The binder covers a surface of a Devosiaceae response regulator that spans two helices and the strands and loops between them. Methionines and aromatic rings make much of it hydrophobic, while one edge is rich in acidic side chains.

Target sequence: MTKPNIFEGRRILVIEDDYWIMMDMINELQERGAEIVGPFPTVQKAVEMLEEGPDPDGAILDINVQGLRSYAVADVLKEKKIPFLFATGYDKSEVPAAYEDVPVFQKPVTATQIASVLIGG

The binder is a nanobody, and it starts as: QVQLQESGGGLVQPGGSLRLSCAASGDVFRIFEVGWYRQSPGKQRELVATIMRDGETFHVYSVKGRFTISRENAKNAWYLQMNSLKPEDTGVYYCHAYIGKRGESWGQGTQVTVSS

Folding the sequences together gives this model.
């Protein structure tokens, strides 16, 4: 059972190009206290935010954004030691060995799944 | 340093309109994203809409089609046009900016009350 405010005080970056999926993630997070960073519909804008803006406390990355793999964002997050997860629309997704330690969840991603990665519980 | 000042809030009847303004001063050339957030009594501050340096916008579903975020480059000002207002839109509206070098700024907020 997910606490009503489990993300309170947390700034969570969302990278997703599908408007309705993005809104579902935003609603789920904000209902439980998170502040949304973004959302960003492209890899380029997400990287720019991570390089120029304040560091988020965690991130949720669509594995594919506008036909591009989100690995450039993942690389920056790993360098900054910011916890994150991949979301995918497929039953099985092949992830390079460099990211085998990153949790991958099938969409729609639940608050419980997000908390297990971003809060550690 | 960037200072943000909101204006345009007030009391309005359901179905009415308001236009919020956010004027920026200081190192305004470093702003790369501006957003409007709102906080209803007893709730967490929530995202309403954003606009990036290149003009791309995002609006949350509850306001999409009713609210429009925009920018006036010549004045370093951003706007939130709010149409078809509902009691659920009541709250304090904050302007927010992401600024380069890991900076951000918040305005002081402007009250919007939608009541019959």

All structures and outcomes here come from a prediction model, so real binding may differ. Residues are numbered sequentially along each chain, not by an antibody scheme. Each design modifies the baseline, the best design so far, and its substitutions carry forward only if it comes out ahead.

## Design 1: M52F/Y98R/G103E

What does M52F/Y98R/G103E do to the starting nanobody?

Prediction: It comes out behind. In the baseline, CDR2's M52 rests on target F40 and K45. In CDR3, Y98 hydrogen-bonds to target R11 and lies against M49 and P54, while G103 grazes target E52 and P54. The new charges could be repelled by R11 and E52, but the variant has no reliable placement to confirm this.

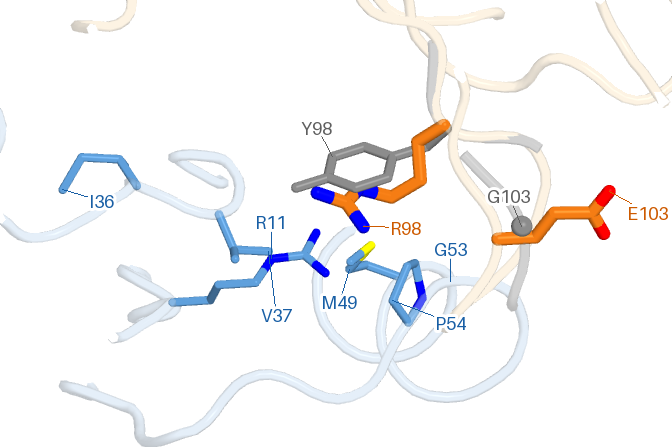
Y98R/G103E overlaid on the baseline pose near target R11, M49 and P54, with old side chains gray, new ones orange and target residues blue. Throughout, dashed lines are the polar contacts of just the one model drawn; the description keeps to bonds found in a majority of the models.

## Design 2: E56D/G103A

How does the nanobody fare with E56D/G103A?

Prediction: It comes out far ahead and becomes the baseline. The shorter D56 keeps the salt bridge to target K45 and now also nestles against it. A103, like the glycine, hardly meets the target. Elsewhere, binder F32 and R53 gain contact with target E48, the latter through a salt bridge, and binder E33 reaches target F40. A snugger CDR2 or a stiffer CDR3 could be responsible.

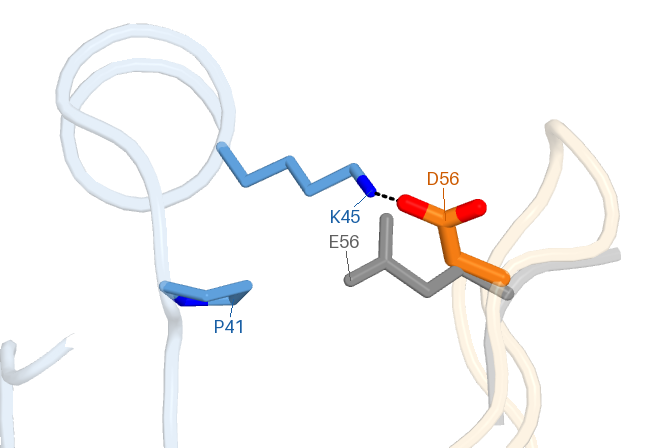
E56D beside target P41 and K45.

## Design 3: E33I/G100D/A103G

What follows from E33I/G100D/A103G?

Prediction: Computed affinity decreases sharply. Binder position 33 still touches target F40, and positions 100 and 103 remain peripheral. However, binder R53 loses its salt bridge, and R102 loses its backbone hydrogen bond to target E52 and its contact with G53. An aspartate near acidic E52, or the restored flexibility of glycine, may unsettle CDR3.

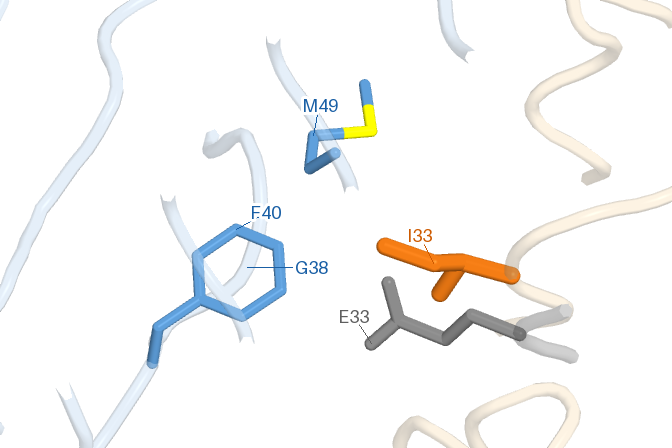
E33I beside target G38, F40 and M49.

## Design 4: D56Q/F58Q/Y98I

Where does D56Q/F58Q/Y98I land?

Prediction: Far behind, with no dependable pose. Binder D56 gives up the charge that pairs with target K45. Binder F58, which covers target Y19, M22, M23, I26 and P39, turns polar, and Y98 loses the ring lying on target M49 and P54. Any of these could be costly.

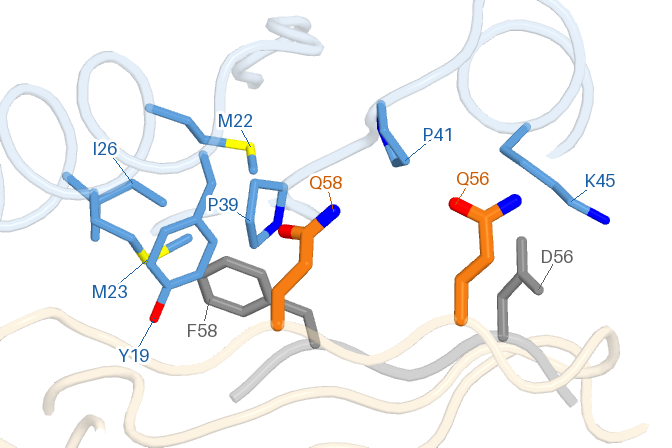
F58Q and D56Q near target Y19, M22, P39 and K45.

## Design 5: F32R/F58M

What happens with F32R/F58M?

Prediction: The nanobody is expected to bind much more weakly, and its position becomes uncertain. In CDR1, F32 normally lies across target E48, M49, E52 and G53, a fit that arginine may not reproduce. Methionine keeps binder position 58 hydrophobic, but its effect cannot be separated out.

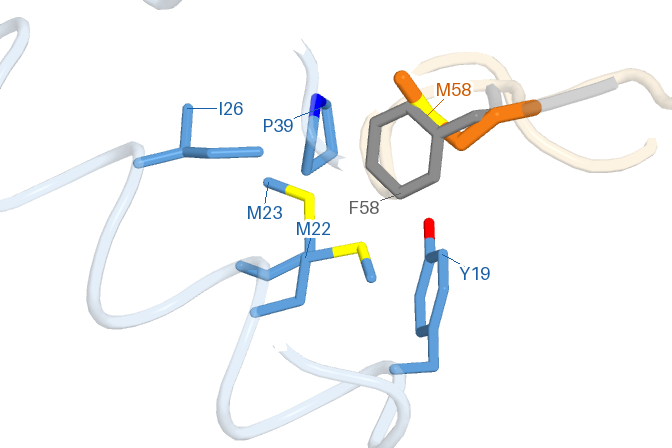
F58M overlaid on the baseline pose near target M22, M23 and I26.

## Design 6: D56R/F58V

How does D56R/F58V compare?

Prediction: It falls well behind, without a convincing complex. Arginine puts a positive charge where binder D56 pairs with target K45, plausibly turning attraction into repulsion. Valine also offers the target's hydrophobic patch less surface than F58 does.

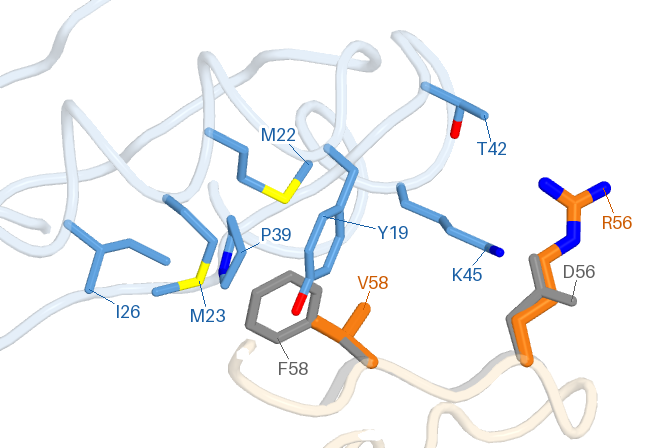
F58V and D56R overlaid on the baseline pose near target M22, P39 and K45.

## Design 7: F58Y/R102G

What is the effect of F58Y/R102G?

Prediction: Modelled affinity drops steeply, and no clear pose emerges. Tyrosine adds a hydroxyl at a largely hydrophobic contact. Glycine removes binder R102's salt bridge to target D55 and may loosen the backbone that bonds to target E52.

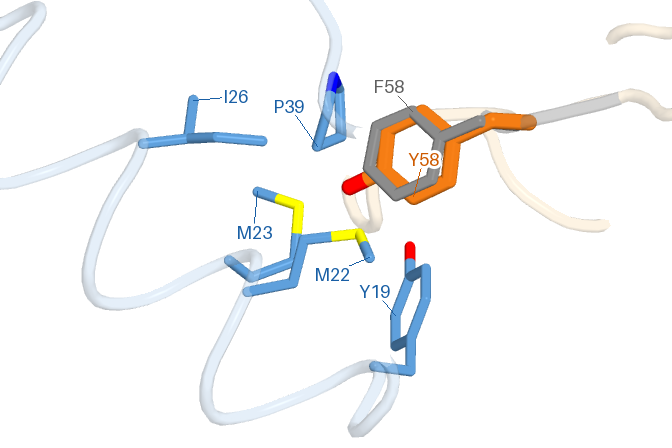
F58Y overlaid on the baseline pose near target Y19, M22 and I26.

## Design 8: R30T/F32L/R102P

Does R30T/F32L/R102P help or hurt?

Prediction: It comes out far behind and cannot be placed reliably. Binder R30 has no lasting target contact, so suspicion falls on the other substitutions. Leucine replaces F32's flat ring, while proline lacks both R102's charge and the backbone NH that could bond to the target.

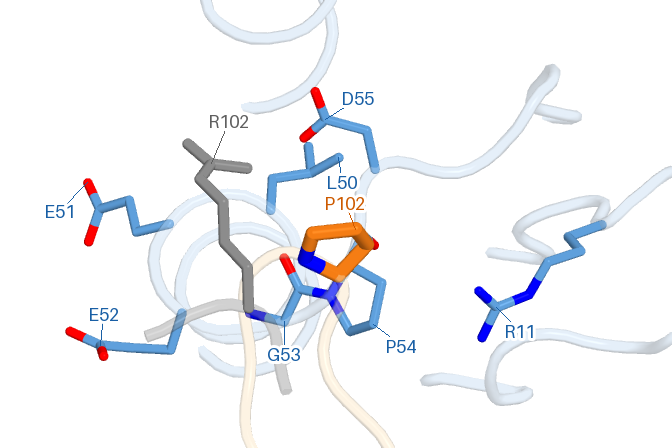
R102P overlaid on the baseline pose near target E52, G53 and D55.

## Design 9: F32R

What does F32R do alone?

Prediction: Expected binding is much weaker, and this substitution suffices to leave the pose unresolved. Target E48 and E52 might seem natural partners for arginine, but the binder's ring also covers target M49 and G53. Shape and hydrophobic contact probably matter more here than charge.

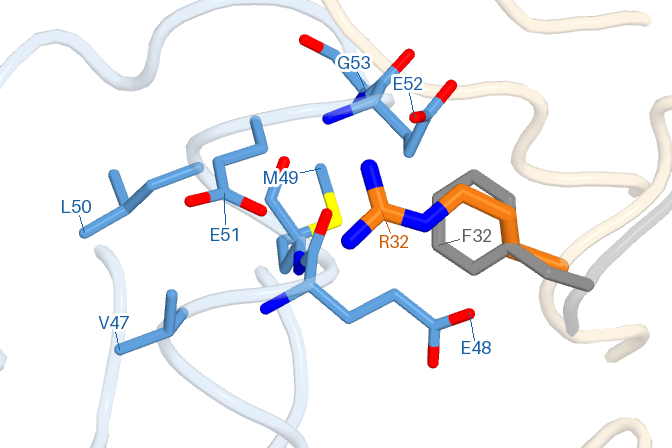
F32R overlaid on the baseline pose near target E48, M49 and E52.

## Design 10: F32I/K101N

How does F32I/K101N turn out?

Prediction: It trails by a wide margin, with no trustworthy pose. Binder K101 bonds to target E52 through its backbone, which asparagine could also do. That makes the exchange of F32's ring for branched isoleucine the likelier cause, though it is not isolated.

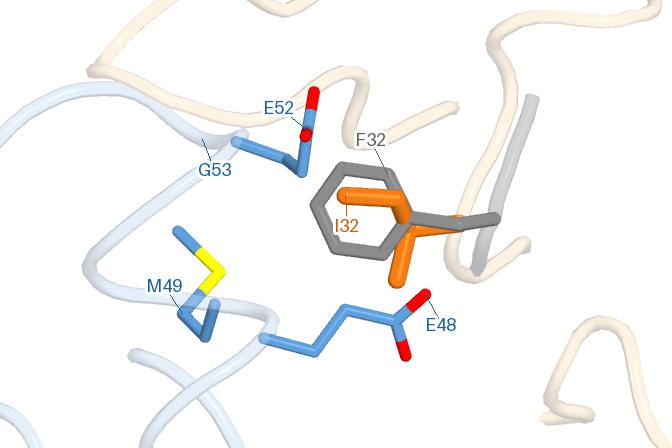
F32I overlaid on the baseline pose near target M49, E52 and G53.

## Design 11: T50M/D54Y

What comes of T50M/D54Y in CDR2?

Prediction: Computed affinity decreases greatly, and the binding arrangement is unclear. Binder T50 only brushes target G38, but there may be little room for a longer methionine. Tyrosine adds more bulk and removes binder D54's salt bridge to target K45.

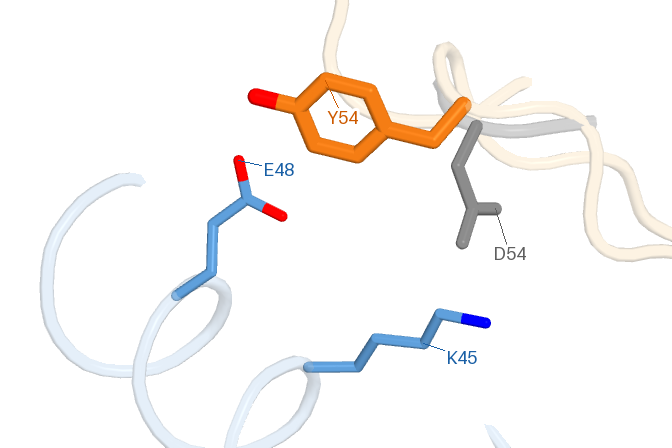
D54Y overlaid on the baseline pose near target K45 and E48.

## Design 12: F32L

How does F32L fare by itself?

Prediction: It is expected to bind far more weakly, and finds no settled position. Leucine is hydrophobic too, so that property alone seems insufficient. The target surface from E48 to G53 appears to suit a broad, flat ring.

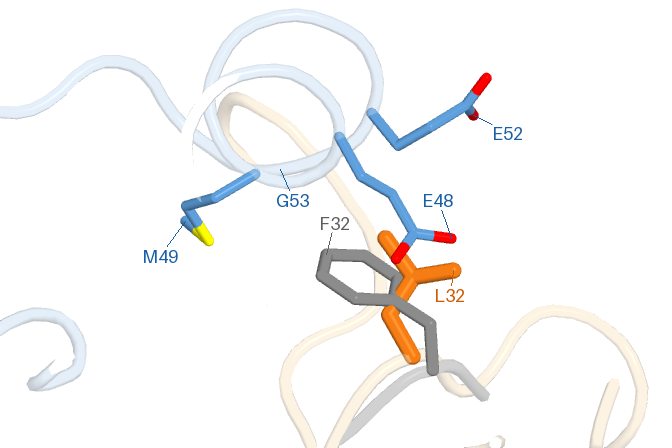
F32L overlaid on the baseline pose near target E48, M49 and G53.

## Design 13: T50I/G100W/R102K

What changes with T50I/G100W/R102K?

Prediction: The design lands far behind, its pose in doubt. Binder T50 and G100, which skim target G38 and E52 respectively, both grow bulkier. Lysine preserves R102's charge but lacks its forked tip for engaging target D55. The individual effects remain unknown.

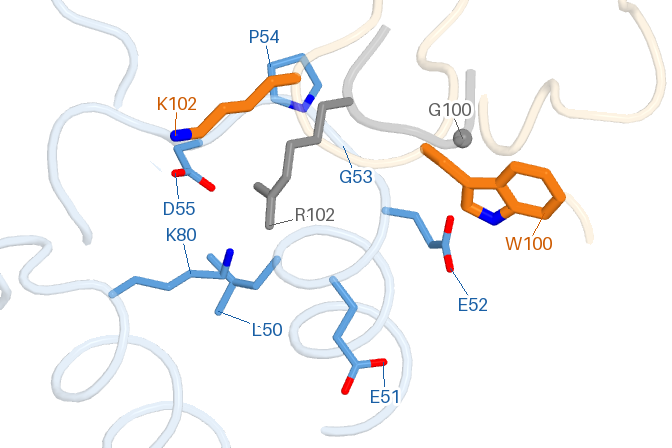
R102K and G100W overlaid on the baseline pose near target E52, D55 and K80.

## Design 14: R102N

What does R102N do on its own?

Prediction: Modelled affinity falls sharply, and the complex is no longer well defined. Short, neutral asparagine cannot replace the salt bridge to target D55 and probably covers less of G53. Those contacts seem to outweigh any repulsion between arginine and nearby target K80.

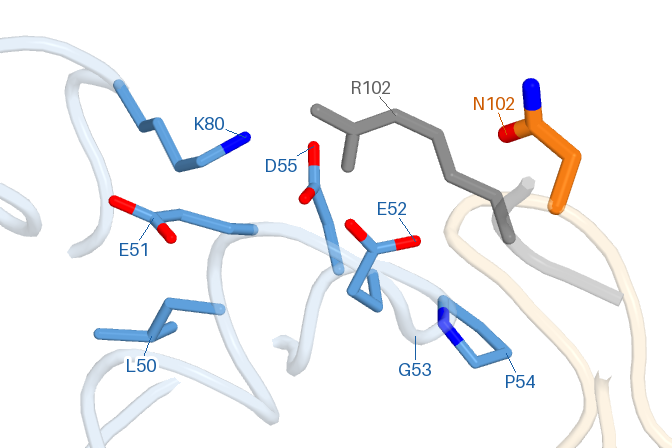
R102N overlaid on the baseline pose near target G53, D55 and K80.

## Design 15: G100R

Where does G100R leave the nanobody?

Prediction: It is expected to bind more tightly and becomes the baseline. Where glycine scarcely reaches target E52, arginine lies against it, bringing positive charge to the acidic edge, although no salt bridge appears between them. Binder R102 gains a hydrogen bond to the backbone of target L50. These gains apparently outweigh the loss of binder R53's salt bridge to target E48.

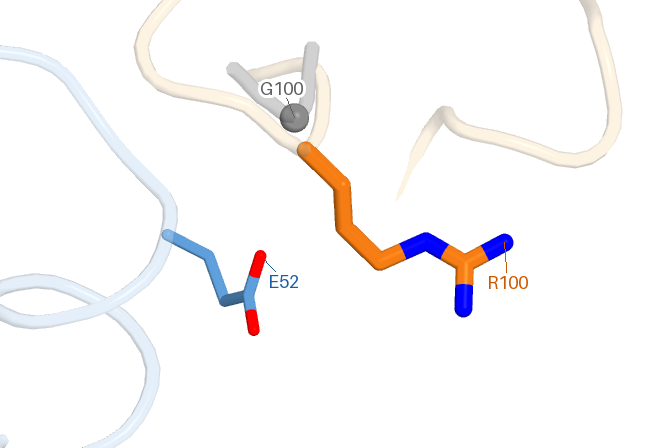
G100R beside target E52.

## Design 16: M52F/F58I/R100K

What happens with M52F/F58I/R100K?

Prediction: Computed affinity increases, making this the baseline. Binder F52 keeps methionine's contacts with target F40 and K45 and adds P41. Binder I58 also reaches P41, retaining target M22 and P39 while giving up Y19, M23 and I26. K100 stays against target E52.

Elsewhere, binder R53 regains its salt bridge and E33 leaves target F40. The larger F52 and smaller I58 may complement each other around P41, but no single substitution can take the credit.

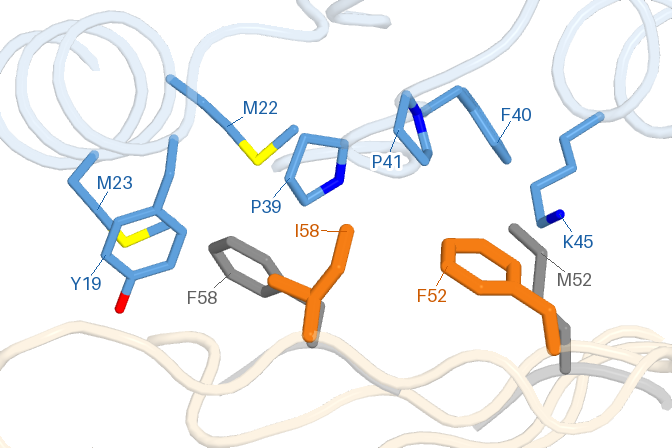
F58I and M52F near target M22, P39, F40 and P41.

## Design 17: K101D

How does the charge reversal K101D compare?

Prediction: It comes out about level, so the baseline keeps K101. Either residue makes the same backbone hydrogen bond to target E52, which probably explains the tolerance. Binder E104 no longer sits near the like charge of target E35, with no evident benefit.

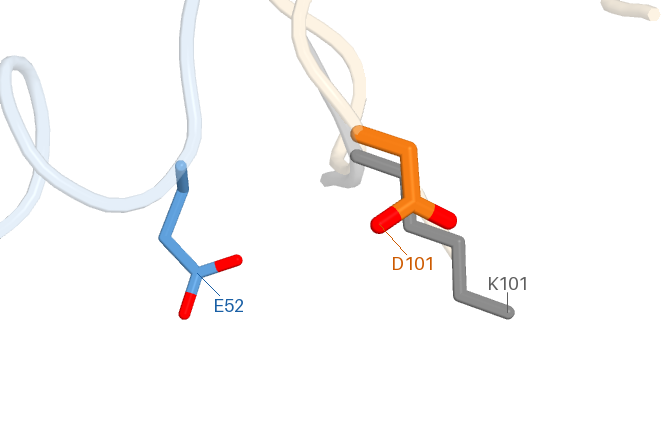
K101D beside target E52.

## Design 18: Y98L/R102S

What is the outcome of Y98L/R102S?

Prediction: Expected affinity decreases greatly. Binder L98 still touches target P54 but loses tyrosine's hydrogen bond to R11 and its contact with M49. Binder S102 keeps hydrogen bonds to the backbone of target E52 and G53, but loses those to L50 and E51, along with the D55 salt bridge. Both shorter side chains seem to weaken CDR3's hold.

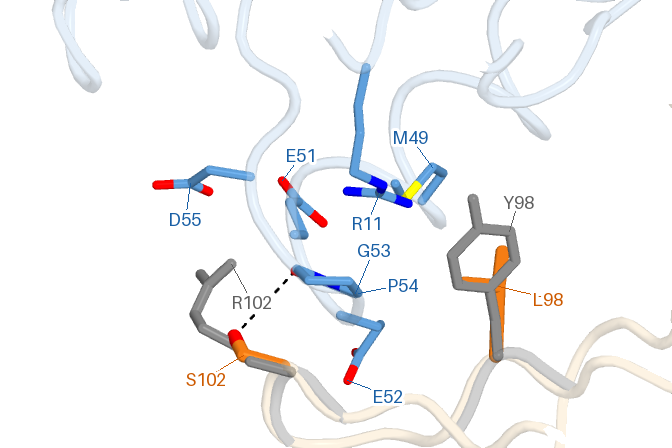
R102S and Y98L near target R11, M49, P54 and D55.

## What this target wants

Design 16 is the best overall, with a confidently modelled interface and a large predicted gain over the start. It carries M52F/E56D/F58I/G100K/G103A.

Final sequence: QVQLQESGGGLVQPGGSLRLSCAASGDVFRIFEVGWYRQSPGKQRELVATIFRDGDTIHVYSVKGRFTISRENAKNAWYLQMNSLKPEDTGVYYCHAYIKKRAESWGQGTQVTVSS

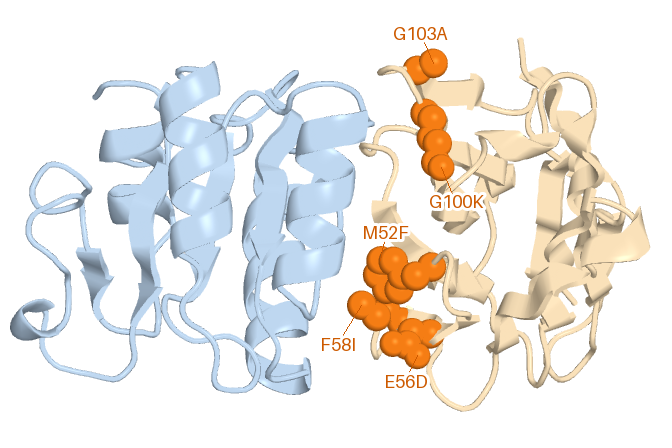
The final complex, with the target pale blue, the binder pale orange and side chains that differ from the start as orange spheres.

The predictions most clearly favor phenylalanine at binder position 32, over target M49, and arginine at 102, reaching target D55 and the neighboring backbone. They also favor a long, positive side chain at 100, against target E52. Position 101 works through its backbone and accepts either lysine or aspartate.

Evidence elsewhere comes from combined substitutions. It favors binder aspartates at 54 and 56 around target K45, the hydrophobic pair F52 and I58 around target P41, tyrosine at 98 and alanine at 103. Binder H59, V60, Y61 and K64 cover the target helix bearing Y19 and M23, but their preferences are untested.

The predictions argue against trading F32's ring for an aliphatic or charged side chain, or shortening R102. More tentatively, they discourage removing the acids beside target K45, making binder position 58 polar, or placing an acid at 100.